Mutations in a minibinder against holo-[acyl-carrier-protein] synthase

The target was holo-[acyl-carrier-protein] synthase from Planctomycetota, an enzyme that attaches the phosphopantetheine arm to acyl carrier protein. The site lay mainly on its beta strands and an adjoining loop, and the binder was a helical protein of 82 residues. Every structure and outcome described here was computed, and none was measured.

Target sequence: MEIIAHGIDLVDCPRIAKMLDDHGQRFLDRVFTPAEQAYARSHKKNMVEKLSGRFAAKEAILKLIGTGWRGKIAWTDIEVINNDLGQPQVTLCGEVKEHATRMGITAVSVSITHAADFAIASAVAITHK

Starting binder: HFSFEELSRFIRRKKRQIEALLLAMATVDPEVVERAIRESGLTDEEFEMMGEIAAEMARKGNERQERGLEIYLEAYRKHRAQ

The two are predicted to dock like this:
């Protein structure tokens, strides 16, 4: 098992709140999967914090892939859902999964933390060769 | 020991430098971290705030993030002693 790429992103939580205020459900549907939206809503008082964490995680992962937000890549092709232990788990599909596969990536691991009014995500790409 | 407002202002003003330092720590390579510290242009107070951010990430992270934090703290100690 070897780490072959790394991505970091810091997201201003008030910016996410503003996008939600300005665009509502359209913003949520463009960026977050139904499961991610349900998770954030279940943490009602911390909803913006949870959305900001997922947003930062998707940005960090895309930086790690190195393609940027291009053409066929959708935000929802990256899904970040916590397991029963509260650990974020990453699922890739669509074009982002195809790029990851071509890079030899077998897994992506992410950690999400918060400092002041920012969400911070660190993502690593793993190969099992 | 930094307030919400102090950290918020630091992160907002130095986002690129913070990202660069976190990326350097992720390499777990002391030379990469030492170079990132020298090139960052942060003040001593800002390096301490960076350490607080990195510590929070390591608390929720794994052994690699703990190693990165240790390397950062040692590199900062050497840098400050100059």
């Amino acid at each position: 098992m070897e780490i072959i790429a790394h991505g970091i992103d810091l997201v201003d939580c008030p910016r996410i709140a503003k996008m939600l205020d300005d665009h509502g459900q359209r913003f949520l549907d463009r960026v977050f999967t139904p499961a991610e939206q349900a998770y954030a809503r279940s943490h009602k008082k911390n909803m913006v914090e949870k959305l900001s964490g997922r947003f930062a995680a998707k940005e960090a992962i895309l930086k790690l892939i190195g393609t940027g937000w291009r053409g066929k890549i959708a935000w929802t092709d990256i899904e970040v859902i916590n397991n029963d232990l509260g650990q974020p788990q990453v699922t890739l599909c669509g074009e982002v999964k195809e790029h990851a596969t071509r890079m030899g990536i077998t897994a992506v691991s992410v950690s999400i933390t918060h400092a002041a009014d920012f969400a911070i995500a660190s993502a690593v790409a793993i190969t099992h060769k | 020991h930094f307030s919400f407002e102090e950290l918020s202002r630091f992160i907002r003003r130095k986002k690129r430098q913070i990202e660069a330092l976190l990326l350097a720590m992720a390499t777990v390579d002391p030379e990469v971290v030492e170079r990132a510290i020298r090139e960052s242009g942060l003040t001593d107070e800002e390096f301490e705030m960076m350490g607080e951010i990195a510590a929070e990430m390591a608390r929720k992270g794994n052994e690699r993030q703990e190693r990165g934090l240790e390397i950062y703290l040692e590199a900062y100690r050497k840098h400050r002693a100059q």

Trial 1. Binder K15, in helix 1, lay against target L10 and hydrogen-bonded to its backbone. With K to W at position 15, predicted binding was much weaker. The variant could not be placed reliably on the target, perhaps because a rigid indole cannot reproduce lysine's flexible reach to the backbone.

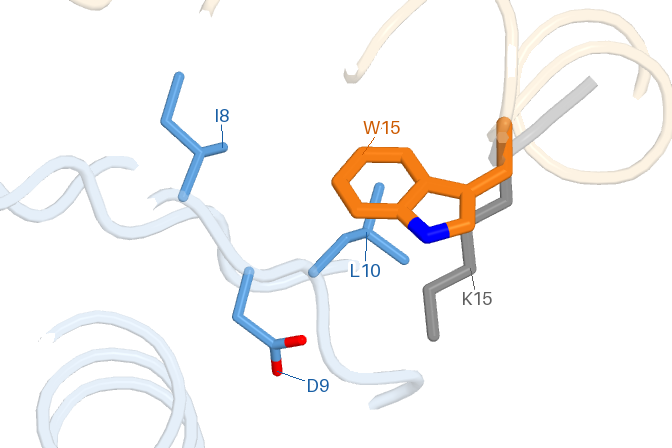
K to W at binder position 15, with the old side chain gray, the new one orange and target I8, D9 and L10 blue. Only one of the repeated predictions is pictured each time, with dashes for its possible hydrogen bonds; the discussion ignores those that don't recur across predictions.

Trial 2. The same lysine, with its hold on target L10, was replaced by mutating K to I at position 15. Predicted affinity fell sharply, and the binding mode was again uncertain. Isoleucine has no side-chain hydrogen-bond donor, suggesting that nonpolar contact alone was insufficient here.

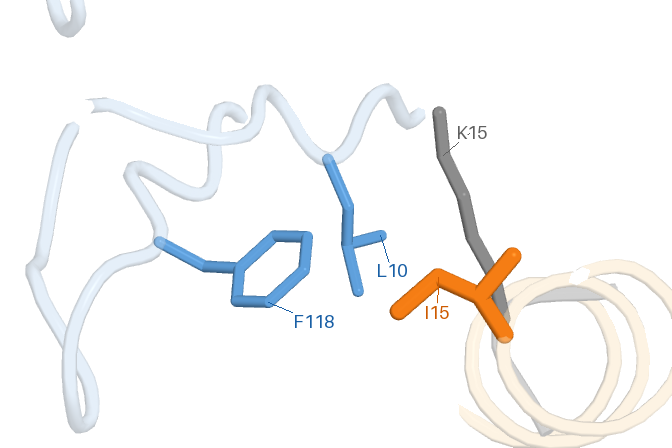
K to I at position 15, overlaid on the earlier design's pose, with target L10 and F118.

Trial 3. The mutation K to R at position 60 altered a helix 3 residue that only grazed target I112 and T113. Predicted binding was essentially unchanged. Arginine made no consistent contact, as might be expected at the edge of an interface.

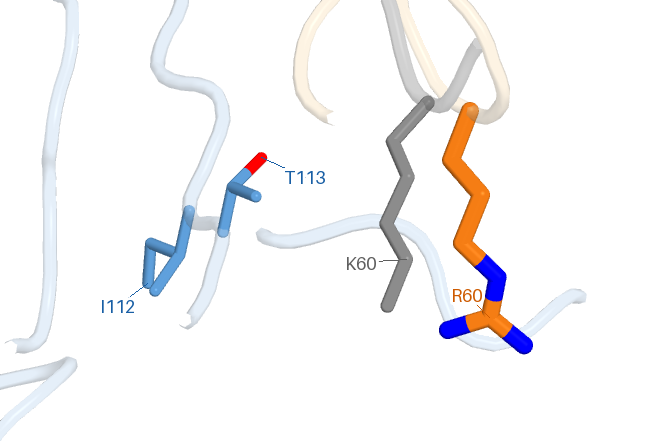
K to R at position 60, near target I112 and T113.

Trial 4. Two mutations were combined, I to T at position 11 and K to R at position 15. The isoleucine had touched target A115 and F118, and the lysine L10. The pair was strongly disfavored by the calculation. T11 retained only F118, while R15 kept the backbone hydrogen bond to L10 but not the packing. Reduced nonpolar contact was a plausible cause, though neither mutation was tested alone.

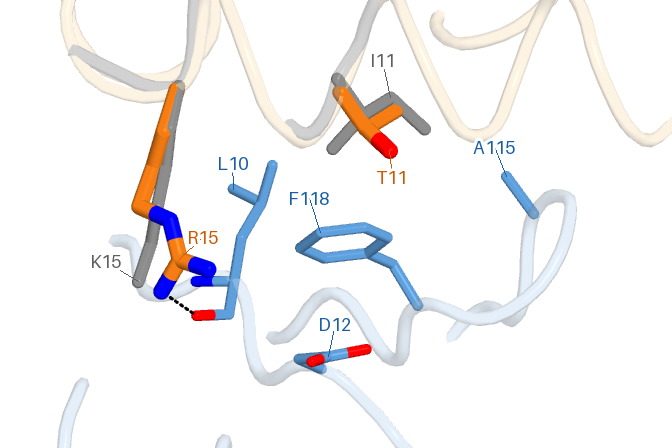
I to T at position 11 and K to R at position 15, with target L10, D12, A115 and F118.

Trial 5. Binder R64, in helix 4, rested on target I3. The mutation R to W at position 64 was predicted to improve binding and was carried forward. Tryptophan covered I3, S109, S122 and V124 and hydrogen-bonded to S109, so broader coverage of the strands may have helped. Elsewhere, binder M57 gained contacts with target S111 and A121, while binder E19 lost its salt bridge to target K63.

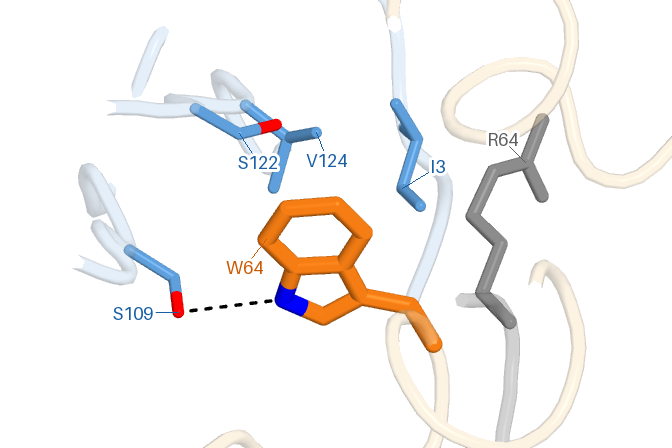
R to W at position 64, with target I3, S109, S122 and V124.

Trial 6. The mutation I to M at position 11 replaced the branched side chain lying against target A115 and F118. Predicted affinity rose, making this the best design so far. Methionine also reached L10 and I120, probably because its flexible chain could follow the hydrophobic surface. Binder E19 regained its salt bridge and hydrogen-bonded to the target L10 backbone, although M57 lost its recent gains.

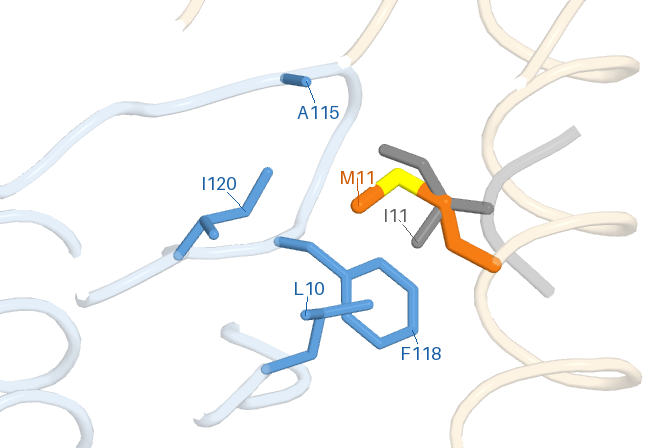
I to M at position 11, with target L10, A115, F118 and I120.

Trial 7. This trial paired F to K at position 4 with L to N at position 23. The phenylalanine had contacted target A116 and D117, and the leucine H6 and I8. Predicted binding stayed about level, and neither mutation was kept. K4 formed a salt bridge with D117, and N23 added a hydrogen bond to H6. These polar gains may have merely offset the loss of hydrophobic surface.

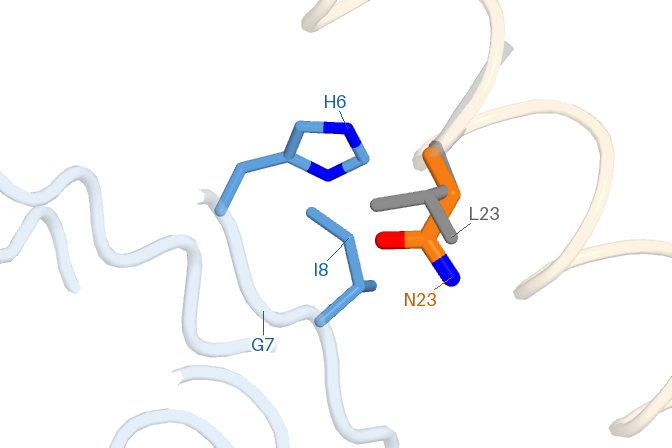
L to N at position 23, with target H6, G7 and I8.

Trial 8. The mutations were L to I at position 22, which touched target I8, and A to T at position 26, which touched target H6 and hydrogen-bonded to it through the backbone. The calculation showed no clear preference. Both new residues kept their packing partners, consistent with modest changes in shape, although the hydrogen bond disappeared.

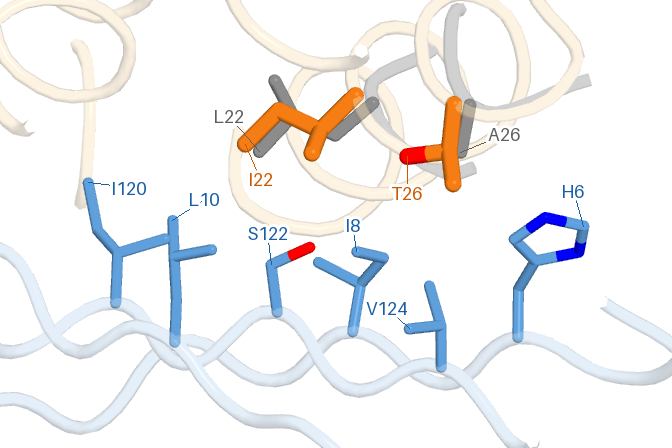
L to I at position 22 and A to T at position 26, with target H6, I8 and neighboring strand residues.

Trial 9. The mutation S to T at position 8 was combined with Q to I at position 65. The serine had hydrogen-bonded to target D117, and the glutamine to target S111. Predicted binding was stronger, and both mutations entered the best design so far. T8 lay against D117 and hydrogen-bonded to its backbone, whereas I65 only brushed target I8. Binder K15 gained a salt bridge to target D9, and binder R12 lost one to D117. A closer fit at the loop may have contributed, but the two mutations' effects were not separated.

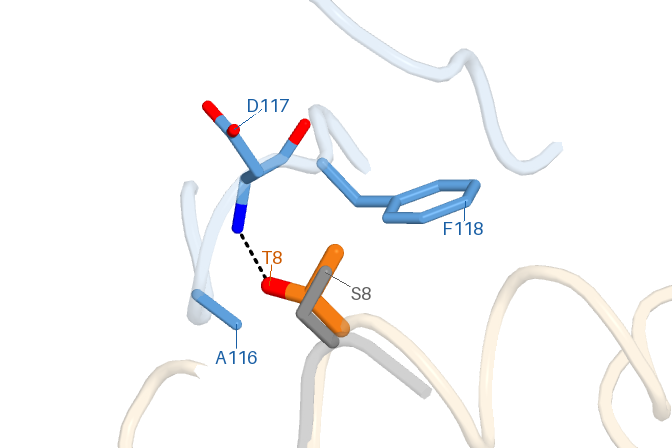
S to T at position 8, with target A116, D117 and F118.

Trial 10. The mutation E to D at position 19 shortened a residue that lay against target D9 despite their like charges, hydrogen-bonded to the L10 backbone and paired with K63. The variant was predicted to bind worse. Of these contacts, aspartate kept only the K63 salt bridge, suggesting that glutamate's extra methylene was needed to reach the strand.

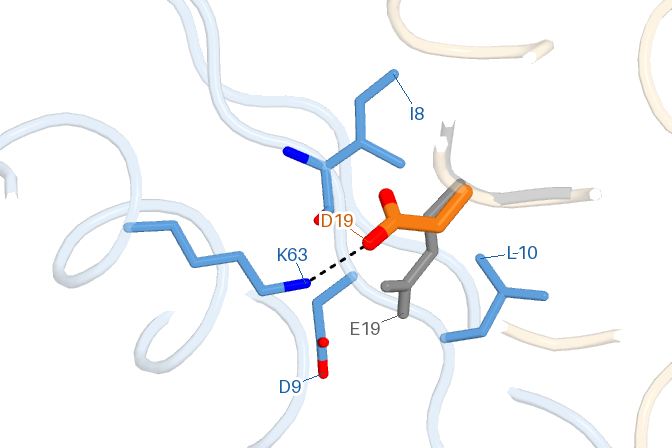
E to D at position 19, with target I8, D9, L10 and K63.

Trial 11. The mutation F to K at position 4 was tested alone, removing the ring beside target A116 and D117. Predicted affinity held steady. Lysine still touched A116 and formed a salt bridge with D117, apparently an even trade for the aromatic contact.

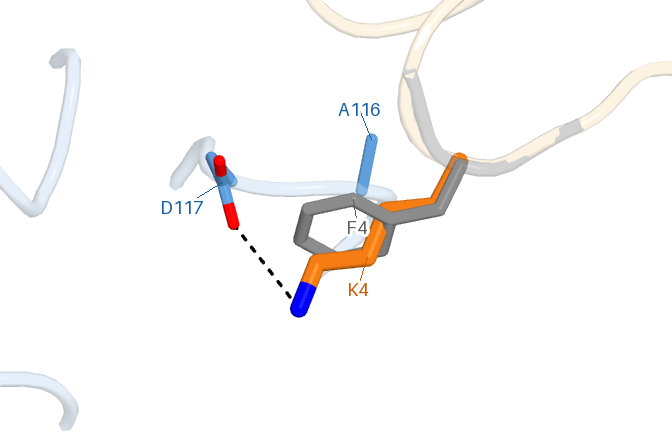
F to K at position 4, with target A116 and D117.

Trial 12. The mutation N to D at position 62 accompanied W to R at position 64. The asparagine, in a binder loop, had hydrogen-bonded to target S122, and the tryptophan by now touched only target I3. Predicted binding was about the same. D62 hydrogen-bonded to S111 and S122, while R64 contacted I3 and hydrogen-bonded to H6. The added bonds may only have repaid the cost of removing water from charged groups.

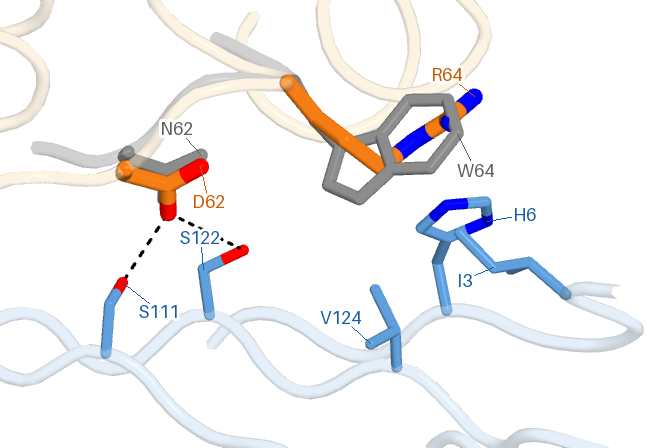
N to D at position 62 and W to R at position 64, with target I3, H6, S111, S122 and V124.

Trial 13. Binder K60 had only marginal contact with target T113. The mutation K to Q at position 60 was neutral in the calculation. Glutamine settled against T113 and hydrogen-bonded to the H114 backbone, but such peripheral contacts seemed to add little.

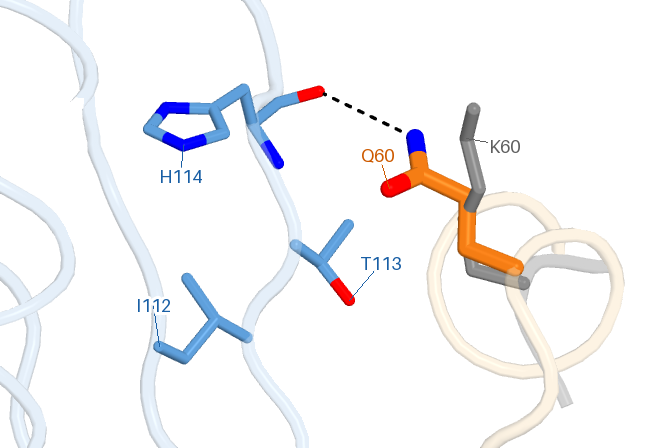
K to Q at position 60, with target I112, T113 and H114.

Trial 14. The mutation T to V at position 8 removed the hydroxyl from a residue that touched target D117 and hydrogen-bonded to its backbone. This was predicted to impair binding. Valine made only glancing contact with A116, D117 and F118. Because the two side chains are similar in shape, the result pointed to the hydroxyl as the useful feature.

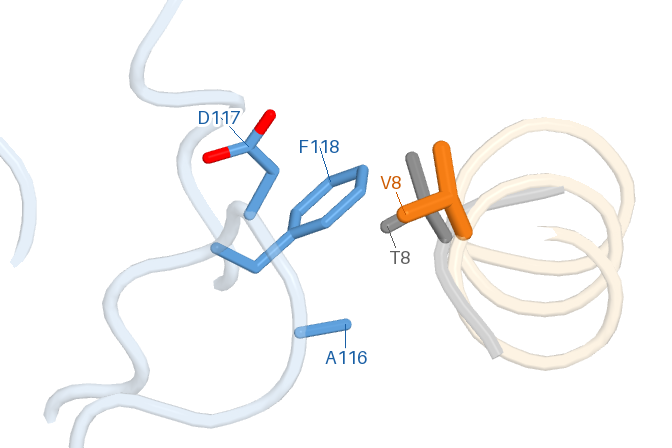
T to V at position 8, with target A116, D117 and F118.

Trial 15. The mutations were R to P at position 12 and L to R at position 22. The arginine had contacted target F118 and formed a salt bridge with target D12, and the leucine had rested on I8. Predicted affinity fell steeply, and no dependable complex emerged. Proline could have disrupted helix 1 while removing the salt bridge, and arginine could have placed a charge against a hydrophobic residue. Either might have sufficed.

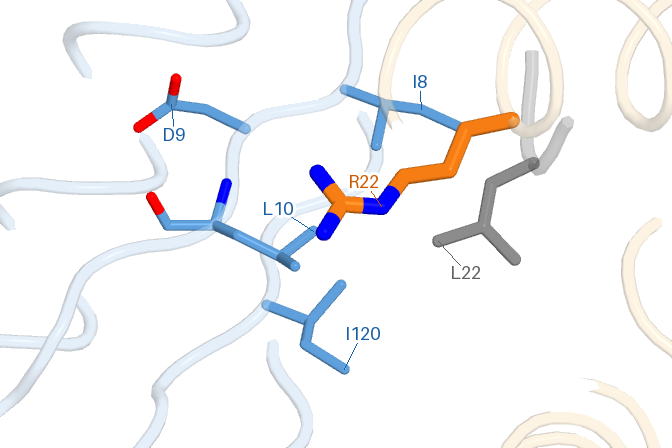
L to R at position 22, overlaid on the earlier design's pose, with target I8, D9, L10 and I120.

Trial 16. Binder M11 touched target L10, F118 and I120. After mutation of M to W at position 11, the design was predicted to bind far worse. Tryptophan kept L10 and F118 but contacted target D12 in place of I120, and binder T8 lost its hydrogen bond to D117. The ring was probably too bulky and rigid for the space methionine occupied.

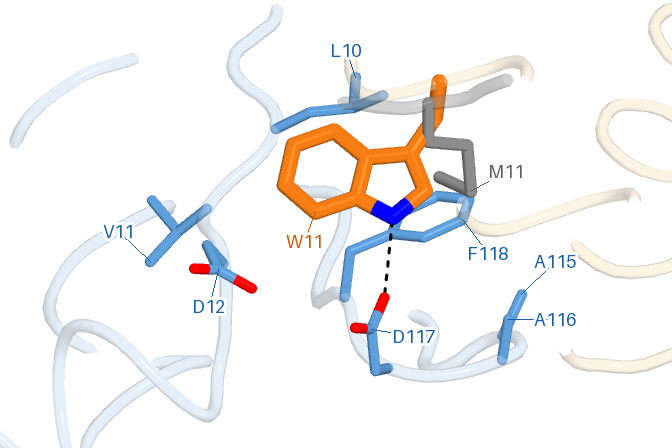
M to W at position 11, with target L10, D12, F118 and nearby residues.

Trial 17. The mutation W to R at position 64, made alone, restored the starting residue where tryptophan touched target I3. Predicted binding changed little. Arginine contacted I3 and H6 and hydrogen-bonded to H6. Tryptophan's advantage in trial 5 may have depended on the wider contacts it had since lost.

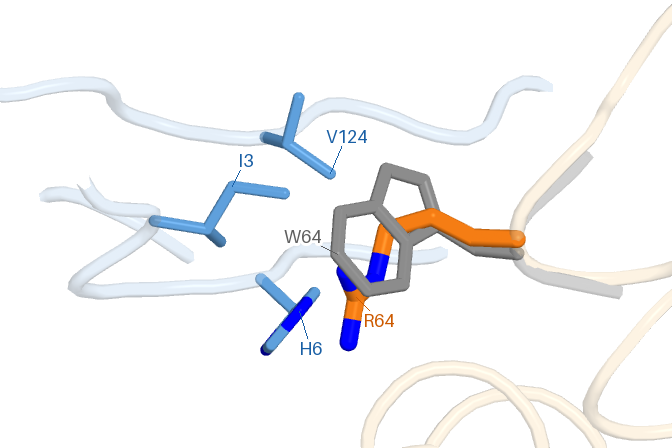
W to R at position 64, with target I3, H6 and V124.

Trial 18. The mutation K to S at position 60 shortened the side chain that skimmed target T113. Predicted affinity was again about unchanged. Serine touched T113, and binder N62 gained a hydrogen bond to target S111. Together with arginine and glutamine, this suggested a tolerant position.

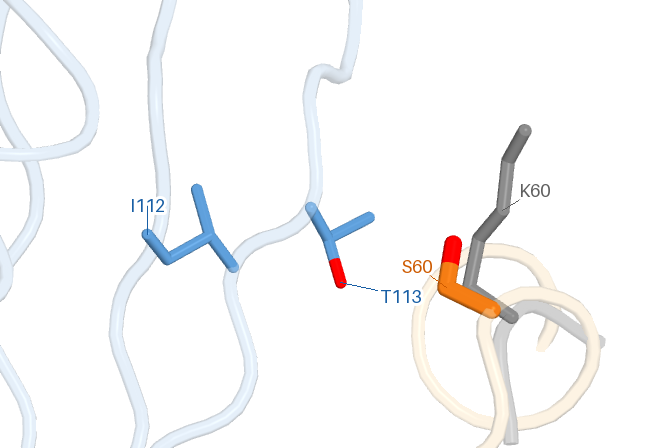
K to S at position 60, with target I112 and T113.

The best design overall came from trial 9 and carried four mutations: S to T at position 8, I to M at position 11, R to W at position 64 and Q to I at position 65. It was predicted to bind far better than the starting design, with a confidently modelled interface.

Final binder: HFSFEELTRFMRRKKRQIEALLLAMATVDPEVVERAIRESGLTDEEFEMMGEIAAEMARKGNEWIERGLEIYLEAYRKHRAQ

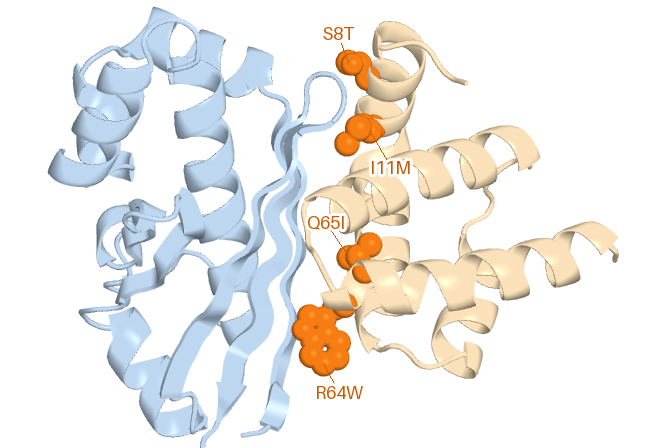
The final complex, with the target pale blue, the binder pale orange and the mutated side chains as orange spheres.

The predictions favored an interface carried mainly by binder helix 1. Position 8 suited a small hydroxyl-bearing residue beside target D117, and position 11 a flexible hydrophobic chain reaching L10, F118 and I120. Lysine at position 15 and glutamate at position 19 both reached the target L10 backbone while pairing with D9 and K63, respectively. Binder R12 paired with target D12, and binder I18, L22, L23 and A26 covered target L10, I8 and H6, though their individual contributions were not isolated. Beyond helix 1, binder E56 and M57 contacted target T113.

Positions 4 and 60 were tolerant, and position 64 eventually accepted tryptophan or arginine, so extra polar contacts there brought no clear predicted gain. The predictions argued against valine at position 8, tryptophan at 11, tryptophan or isoleucine at 15 and aspartate at 19. They also disfavored threonine at 11 combined with arginine at 15, and proline at 12 combined with arginine at 22.